Mutational analysis of an antibody Fv designed against a thioesterase domain-containing protein

The target was a thioesterase domain-containing protein with the sequence: MTENNTQHAPVRAAAPTTLTAEEIKAQLTESGIPEHLHPYFPRGLGELIPAMGIKFQELTAERTVATMPVAGNTQPIGLLHGGANVVLAETLGSLSAGVHGGEDLVAVGVDINATHVRPAVSGVVTATCTAVKLGRTLCIHSIDIVDERGRTTCTARITNMLIPRPTA

The starting Fv, with its heavy chain (HC) and light chain (LC) each numbered sequentially, was: VH: QVQLVQSGAEVKKPGASVKVSCKASGYTYSSRKVNWMRQAPGQGLEWMGWIDTLDGETKYADKFQGRVTFTLDTSISTAYMELSRLRSDDTAVYYCARGLQMPSAFAYWGQGTLVTVSS VL: DVVMTQSPLSLPVTLGQPASISCRSSQSLIKSNGNSDLHWYLQKPGQSPQLLIYKAKYRASGVPDRFSGSGSGTDFTLKISRVEAEDVGVYYCMQSVQSSATFGQGTKLEIK

Folding the sequences together gives this model.
Amino acid sequence: MTENNTQHAPVRAAAPTTLTAEEIKAQLTESGIPEHLHPYFPRGLGELIPAMGIKFQELTAERTVATMPVAGNTQPIGLLHGGANVVLAETLGSLSAGVHGGEDLVAVGVDINATHVRPAVSGVVTATCTAVKLGRTLCIHSIDIVDERGRTTCTARITNMLIPRPTA
Amino acid sequence: QVQLVQSGAEVKKPGASVKVSCKASGYTYSSRKVNWMRQAPGQGLEWMGWIDTLDGETKYADKFQGRVTFTLDTSISTAYMELSRLRSDDTAVYYCARGLQMPSAFAYWGQGTLVTVSS
Amino acid sequence: DVVMTQSPLSLPVTLGQPASISCRSSQSLIKSNGNSDLHWYLQKPGQSPQLLIYKAKYRASGVPDRFSGSGSGTDFTLKISRVEAEDVGVYYCMQSVQSSATFGQGTKLEIK
Repeated sequence: MTENNTQHAPVRAAAPTTLTAEEIKAQLTESGIPEHLHPYFPRGLGELIPAMGIKFQELTAERTVATMPVAGNTQPIGLLHGGANVVLAETLGSLSAGVHGGEDLVAVGVDINATHVRPAVSGVVTATCTAVKLGRTLCIHSIDIVDERGRTTCTARITNMLIPRPTA
Repeated sequence: QVQLVQSGAEVKKPGASVKVSCKASGYTYSSRKVNWMRQAPGQGLEWMGWIDTLDGETKYADKFQGRVTFTLDTSISTAYMELSRLRSDDTAVYYCARGLQMPSAFAYWGQGTLVTVSS
Repeated sequence: DVVMTQSPLSLPVTLGQPASISCRSSQSLIKSNGNSDLHWYLQKPGQSPQLLIYKAKYRASGVPDRFSGSGSGTDFTLKISRVEAEDVGVYYCMQSVQSSATFGQGTKLEIK
């Protein structure tokens, strides 16, 4: 709780970062973010990635691999929510495009398409994101999500546009 | 892991040109840019510029603009640096280097190529 | 052009003692994400340079924790908490702002 003493009902700044630098480093390490990329996460992973339990095994412009548990991400019947697969795909594609953009460019989402082909009922799904095109202005990635038996649960494709990195 | 292997030492006369190669092998997830540096005997490191392996875009340090040319042969994962109109003060060890995809710091260096310019 | 100035240029050190190297930039090296584009390299005798510290404060893979970097903007420091024989060589800072690079003059570290 940050102290803000402006009379009786203080107005807080826009949702402040709640993590310390030490907590951010721990979050990035535990989530599997490569150490050389840590400087590019000054606020950590945001709220959604940790909340969904997403963990990275690889993270490059060409290939990203991550896992997500079914537990905590279920829809009303108890299966993995189809939208959780789409968040997982979006996350991998956007981060991979951001790595390709490098120091001077940022990735912004254009579209994502996903086809759900099999339910996941328990355990962990694994997403593999591979580059289809890494251009100067556009990145296209394909994402395949499998269950613990290696069966495809979702296939997705995402397009990101690279724009100049905004100044401070 | 990425290895950068450079061509062997060269001896040149003033006015000639030299072309140094830099071949990448091993892991392919390094930065797009191949940077070139040189180091005259007993002196510090000097950046010469880079070539972007994505599309061949180049940037040259002002000191070398007009005398240096970077090229690529992507079929054999090799970058080249050509320096023309050589002078005796171009005698140096020339290095290629690449970073991780982010950041742009140089994590991988070639072994260096000695170029000696003498009459 | 960005000018990088190191001090000292020569640094004799007793084994096991700390060492500190300063690097100053003529311009701020802060990028839009708050990081400083300042990196440190060690060139051991007869070898190619090797990356020690990137973005002012992050250790490269395999670099011992006795090496640390600090500073922001224009003033940067590399520290070695206890110098070992393998630390001998020339240390360079480098800026990489504006898709270019400039090295400092180098600091030669020697054992007394």

All structures and binding outcomes described here were computed, and none came from experiment.

In round 1, HC Y27F/LC Y58D was strongly disfavored by the calculation relative to the starting design. LC Tyr58 had rested against target Pro39, whereas HC Tyr27 had no consistent target contact. The variant could not be placed reliably on the target. Loss of the aromatic ring over proline was a plausible cause, although the mutations were not separated.

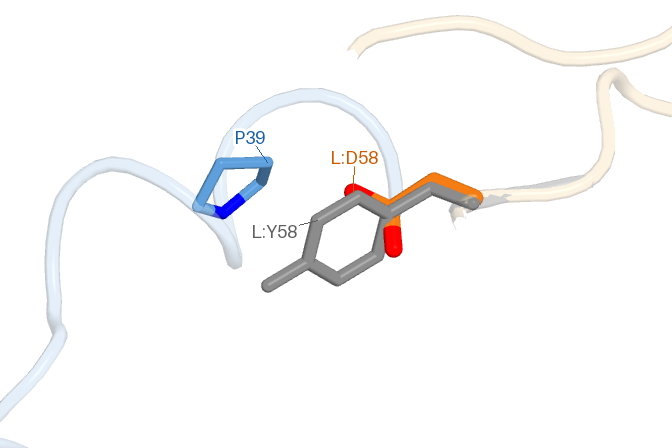
LC Y58D overlaid on the earlier pose near target Pro39, with the old side chain in gray, the new one in orange and the target in blue. Only one of the repeated predictions is pictured each time, with dashes for its possible hydrogen bonds; the text counts only contacts that most of the models share.

Round 2 tested HC D55I/LC S32A, which the calculation disfavored. HC Ile55 retained only nonpolar contact with target Arg136, where aspartate had formed a salt bridge. LC Ala32 still touched target Thr167 but lacked the serine's hydrogen bond to the Pro166 backbone. HC Asp52 also lost its bridge to target Arg136, and HC Leu54 its contact with target His100, suggesting a wider disturbance of CDR-H2.

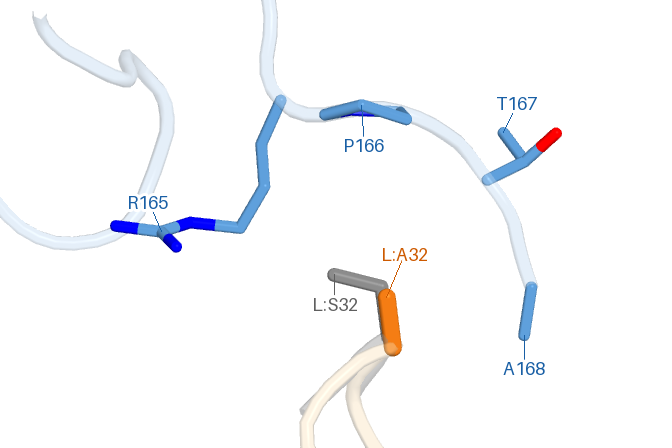
LC S32A beside target Arg165, Pro166, Thr167 and Ala168.

HC L100F/LC Y54A, in round 3, was heavily disfavored. Both original residues had contacted target His36, and the framework residue LC Tyr54 had also touched target Pro39 and hydrogen-bonded to the backbone of Glu35 and His36. No dependable complex was predicted. Alanine was probably too small to replace the tyrosine, though the bulkier HC Phe100 may have contributed.

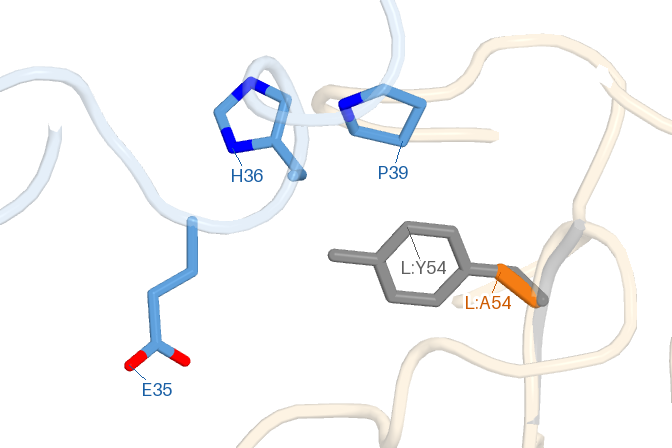
LC Y54A superimposed on the earlier pose, with target Glu35, His36 and Pro39.

Round 4 combined HC Q101M/S104V with LC D37R and was disfavored by a wide margin. HC Gln101 had hydrogen-bonded to target Glu62 and the Ala61 backbone, and the HC Ser104 backbone to target Glu103. Arginine might have been expected to relieve the repulsion between LC Asp37 and that same glutamate, but the binding mode became uncertain, and no single mutation could be blamed.

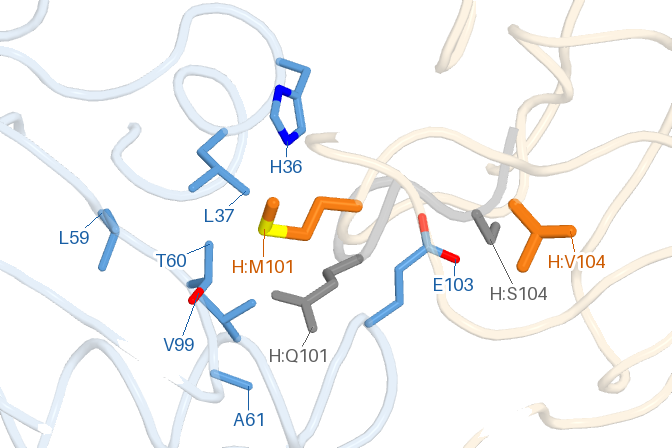
HC Q101M/S104V among target residues including Thr60, Ala61, Val99 and Glu103.

In round 5, HC S104Y/LC K55F was neither clearly favored nor disfavored, so the starting design remained the current lead. LC Phe55 lay against target Pro39 and Tyr40, giving up the lysine's hydrogen bond to Tyr40 and salt bridge to Glu103. HC Tyr104 packed against target Glu103 in place of a backbone hydrogen bond. Among other shifts, LC Lys31 switched from target Asp104 to Glu103, and HC Lys33 paired with target Asp104. Gains and losses appeared to cancel.

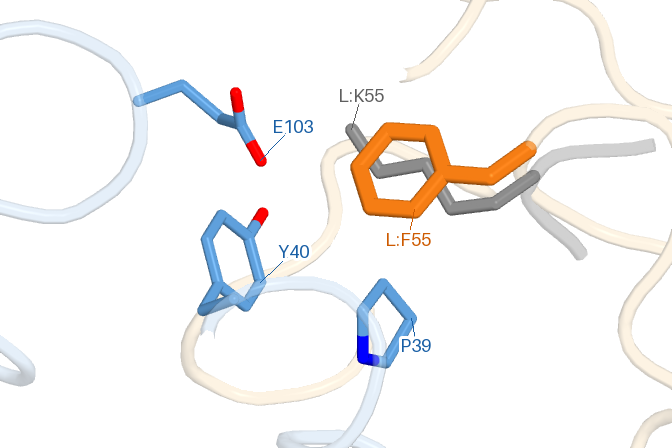
LC K55F with target Pro39, Tyr40 and Glu103.

Round 6 introduced HC L54I/P103R/S104G, which the calculation strongly disfavored. HC Leu54 had touched target His100, and HC Pro103 had sat against target His36 and Tyr40. The variant's contacts could not be assigned with confidence. A long, charged residue followed by a flexible glycine may have unsettled CDR-H3 beside these rings.

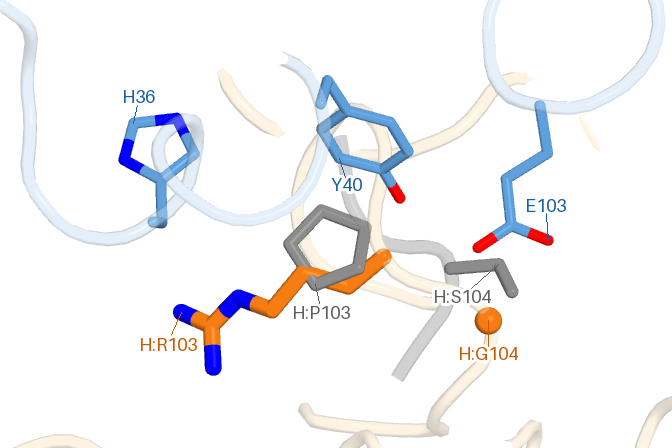
HC P103R/S104G near target His36, Tyr40 and Glu103.

In round 7, HC Y29S/LC N33F was favored and became the current lead. LC Asn33 had only grazed target Tyr40 and Pro42, whereas phenylalanine packed against both and against Arg165. HC Ser29 surrendered most of the tyrosine's contact with target Thr60 and Glu62, and hydrogen bonds from LC Ser32 and LC Lys55 disappeared. The added aromatic packing probably outweighed these losses, although neither mutation was tested alone.

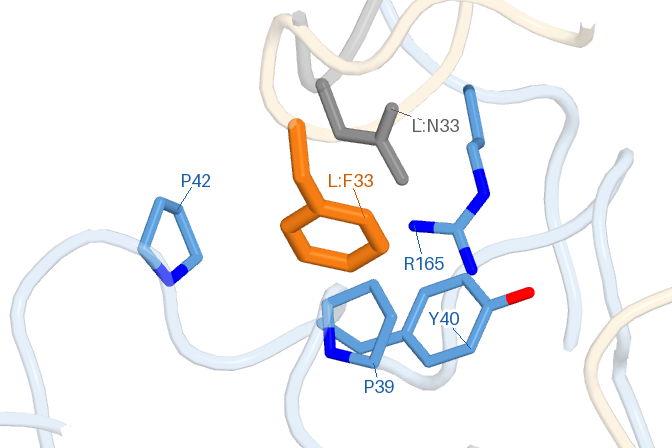
LC N33F with target Pro39, Tyr40, Pro42 and Arg165.

Round 8 added HC R32E and LC D37R/Y54A to the current lead and was sharply disfavored. HC Arg32 had both packed against and hydrogen-bonded to target His100, while LC Tyr54 had engaged target Glu35, His36 and Pro39. No convincing arrangement of the complex emerged, perhaps because two charge reversals and the removal of a ring disturbed both chains' contacts at once.

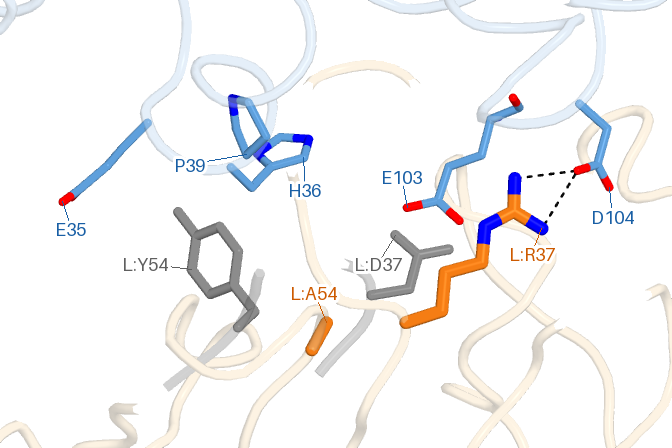
LC D37R/Y54A with target Glu35, His36, Pro39, Glu103 and Asp104.

For HC Q101H/LC D37K, in round 9, the calculation was strongly unfavorable. The model left the Fv's position unresolved. Histidine may have been unable to reproduce the glutamine's hydrogen bonds to target Ala61 and Glu62. As in rounds 4 and 8, a long basic residue at LC position 37 accompanied a large decline despite the nearby target Glu103, but other mutations confounded each comparison.

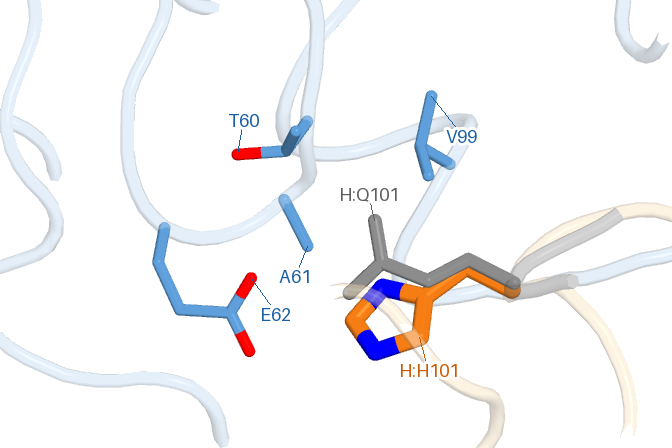
HC Q101H beside target Thr60, Ala61, Glu62 and Val99.

The round 10 variant, HC K33S/L54S, was disfavored. Neither lysine nor serine at HC position 33 made a persistent target contact. HC Leu54, however, had lain against target His100 and Arg136, and serine maintained neither contact. This loss of nonpolar packing was the simpler explanation.

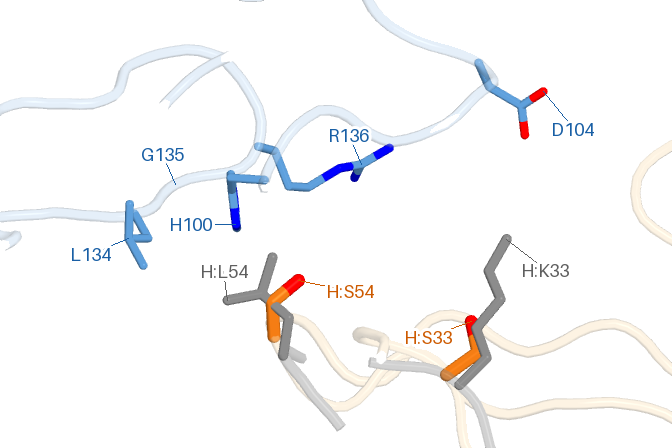
HC K33S/L54S with target His100, Asp104, Leu134, Gly135 and Arg136.

Round 11 examined HC K33G/M102R, which was heavily disfavored. HC Met102 had nestled among target Leu37, Tyr40, Val99 and Gly102, a largely nonpolar site likely to accommodate a charge poorly. The predicted complex was too uncertain to confirm this, and glycine at HC position 33 could also have loosened CDR-H1.

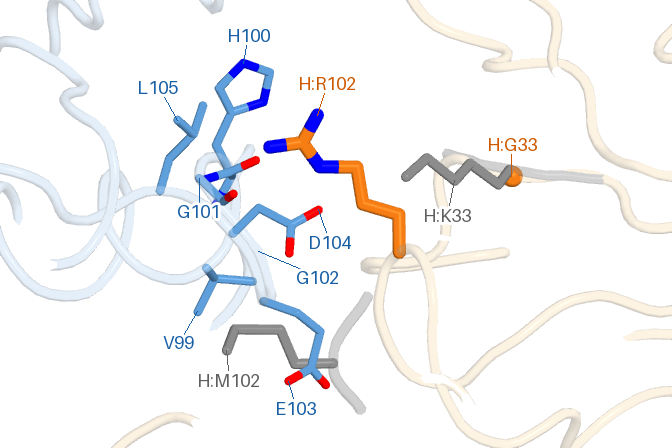
HC K33G/M102R overlaid on the earlier pose, alongside target Val99 through Leu105.

In round 12, HC P103V was favored by the calculation and was carried forward. Valine kept the proline's contact with target His36 but not with Tyr40. The neighboring HC Met102 gained a backbone hydrogen bond to target Tyr40, and LC Lys31 a salt bridge to target Glu103. Removing the proline ring may have let the loop adjust while keeping a compact hydrophobic group in place.

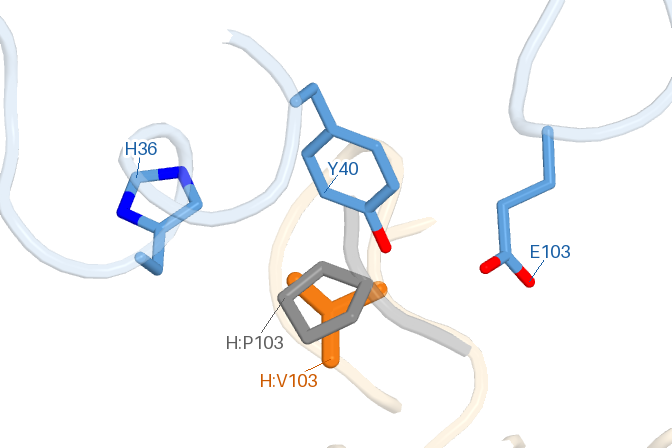
HC P103V near target His36, Tyr40 and Glu103.

HC L54D followed in round 13 and was disfavored. In the current lead, the leucine contacted target Gly135 and Arg136, whereas aspartate merely brushed Leu134 and formed no salt bridge. HC Arg32 also lost its hold on target His100. With HC Asp52, Asp55 and Glu57 already in the loop, hydrophobic bulk seemed more useful here than another acid.

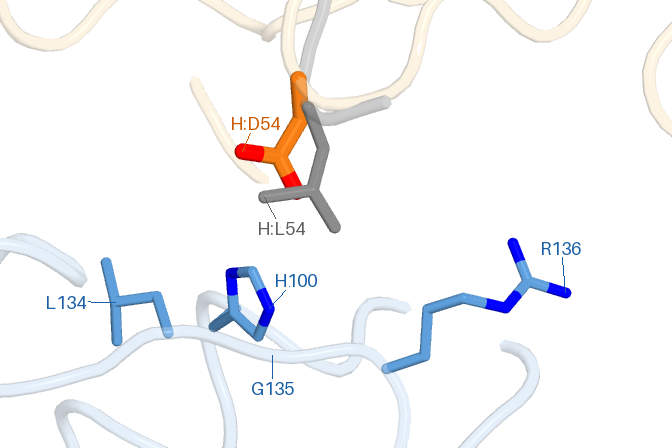
HC L54D with target His100, Leu134, Gly135 and Arg136.

Round 14 combined HC Q101E/S104P with LC D37N, and the calculation favored the variant over the current lead. LC Asn37 hydrogen-bonded to target Glu103, replacing a close pairing of like charges, and HC Pro104 packed against that glutamate, which serine had by then scarcely reached. HC Glu101 kept contact with target Val99 and the Ala61 backbone and added Thr60, but lost the bond to Glu62. LC Lys31 lost its bridge to target Glu103. A better fit around this glutamate plausibly explained the gain, though the mutations were assessed only together.

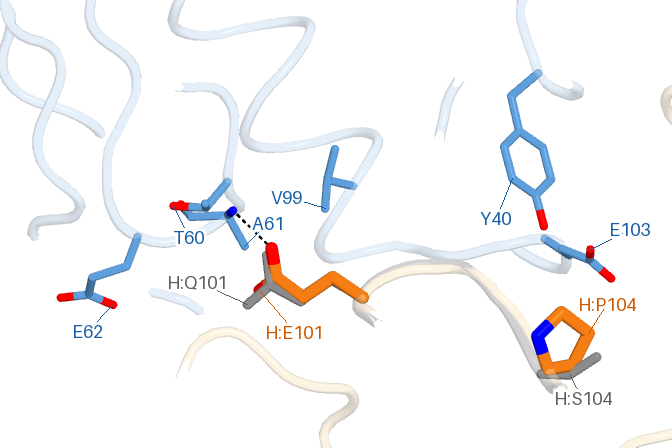
HC Q101E/S104P with target Tyr40, Thr60, Ala61, Glu62, Val99 and Glu103.

The round 14 variant was the best overall, carrying HC Y29S/Q101E/P103V/S104P and LC N33F/D37N. It was strongly favored over the starting design, and its interface was predicted with confidence.

Its sequence was: VH: QVQLVQSGAEVKKPGASVKVSCKASGYTSSSRKVNWMRQAPGQGLEWMGWIDTLDGETKYADKFQGRVTFTLDTSISTAYMELSRLRSDDTAVYYCARGLEMVPAFAYWGQGTLVTVSS VL: DVVMTQSPLSLPVTLGQPASISCRSSQSLIKSFGNSNLHWYLQKPGQSPQLLIYKAKYRASGVPDRFSGSGSGTDFTLKISRVEAEDVGVYYCMQSVQSSATFGQGTKLEIK

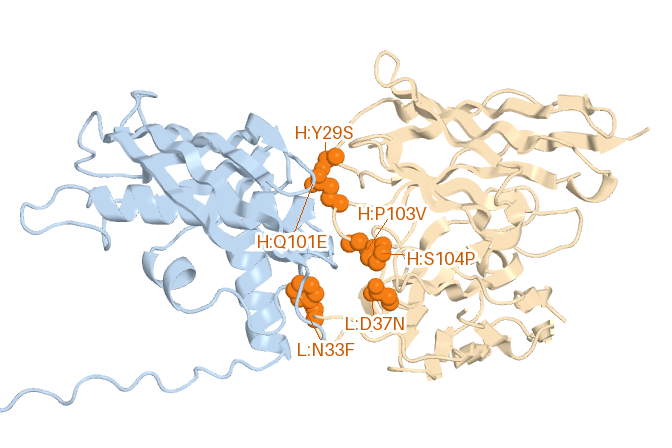
The final complex, with the target in pale blue, the Fv in pale orange and side chains differing from the start as orange spheres.

Overall, the predictions favored nonpolar coverage of the target segment from His36 to Pro42. HC Leu100, HC Val103 and LC Tyr54 met target His36, HC Met102 contacted target Leu37 and Tyr40, and the rings of LC Tyr58 and LC Phe33 lay against target Pro39 and Pro42, respectively. Target Arg136 was matched by the acidic HC Asp52, Asp55 and Glu57, with hydrophobic HC Leu54 alongside and HC Arg32 on target His100. Glutamine or glutamate at HC position 101 bonded to the target Ala61 backbone. Target Glu103 was suited by neutral, polar LC Asn37, compact HC Pro104 and basic LC Lys55, while LC Lys31 paired with target Asp104.

The predictions argued most directly against aspartate at HC position 54. On the weaker evidence of combined mutations, they also discouraged serine there, removing the tyrosines at LC positions 54 and 58 or the acid at HC position 55, placing arginine at HC positions 102 or 103, and putting a long basic side chain at LC position 37.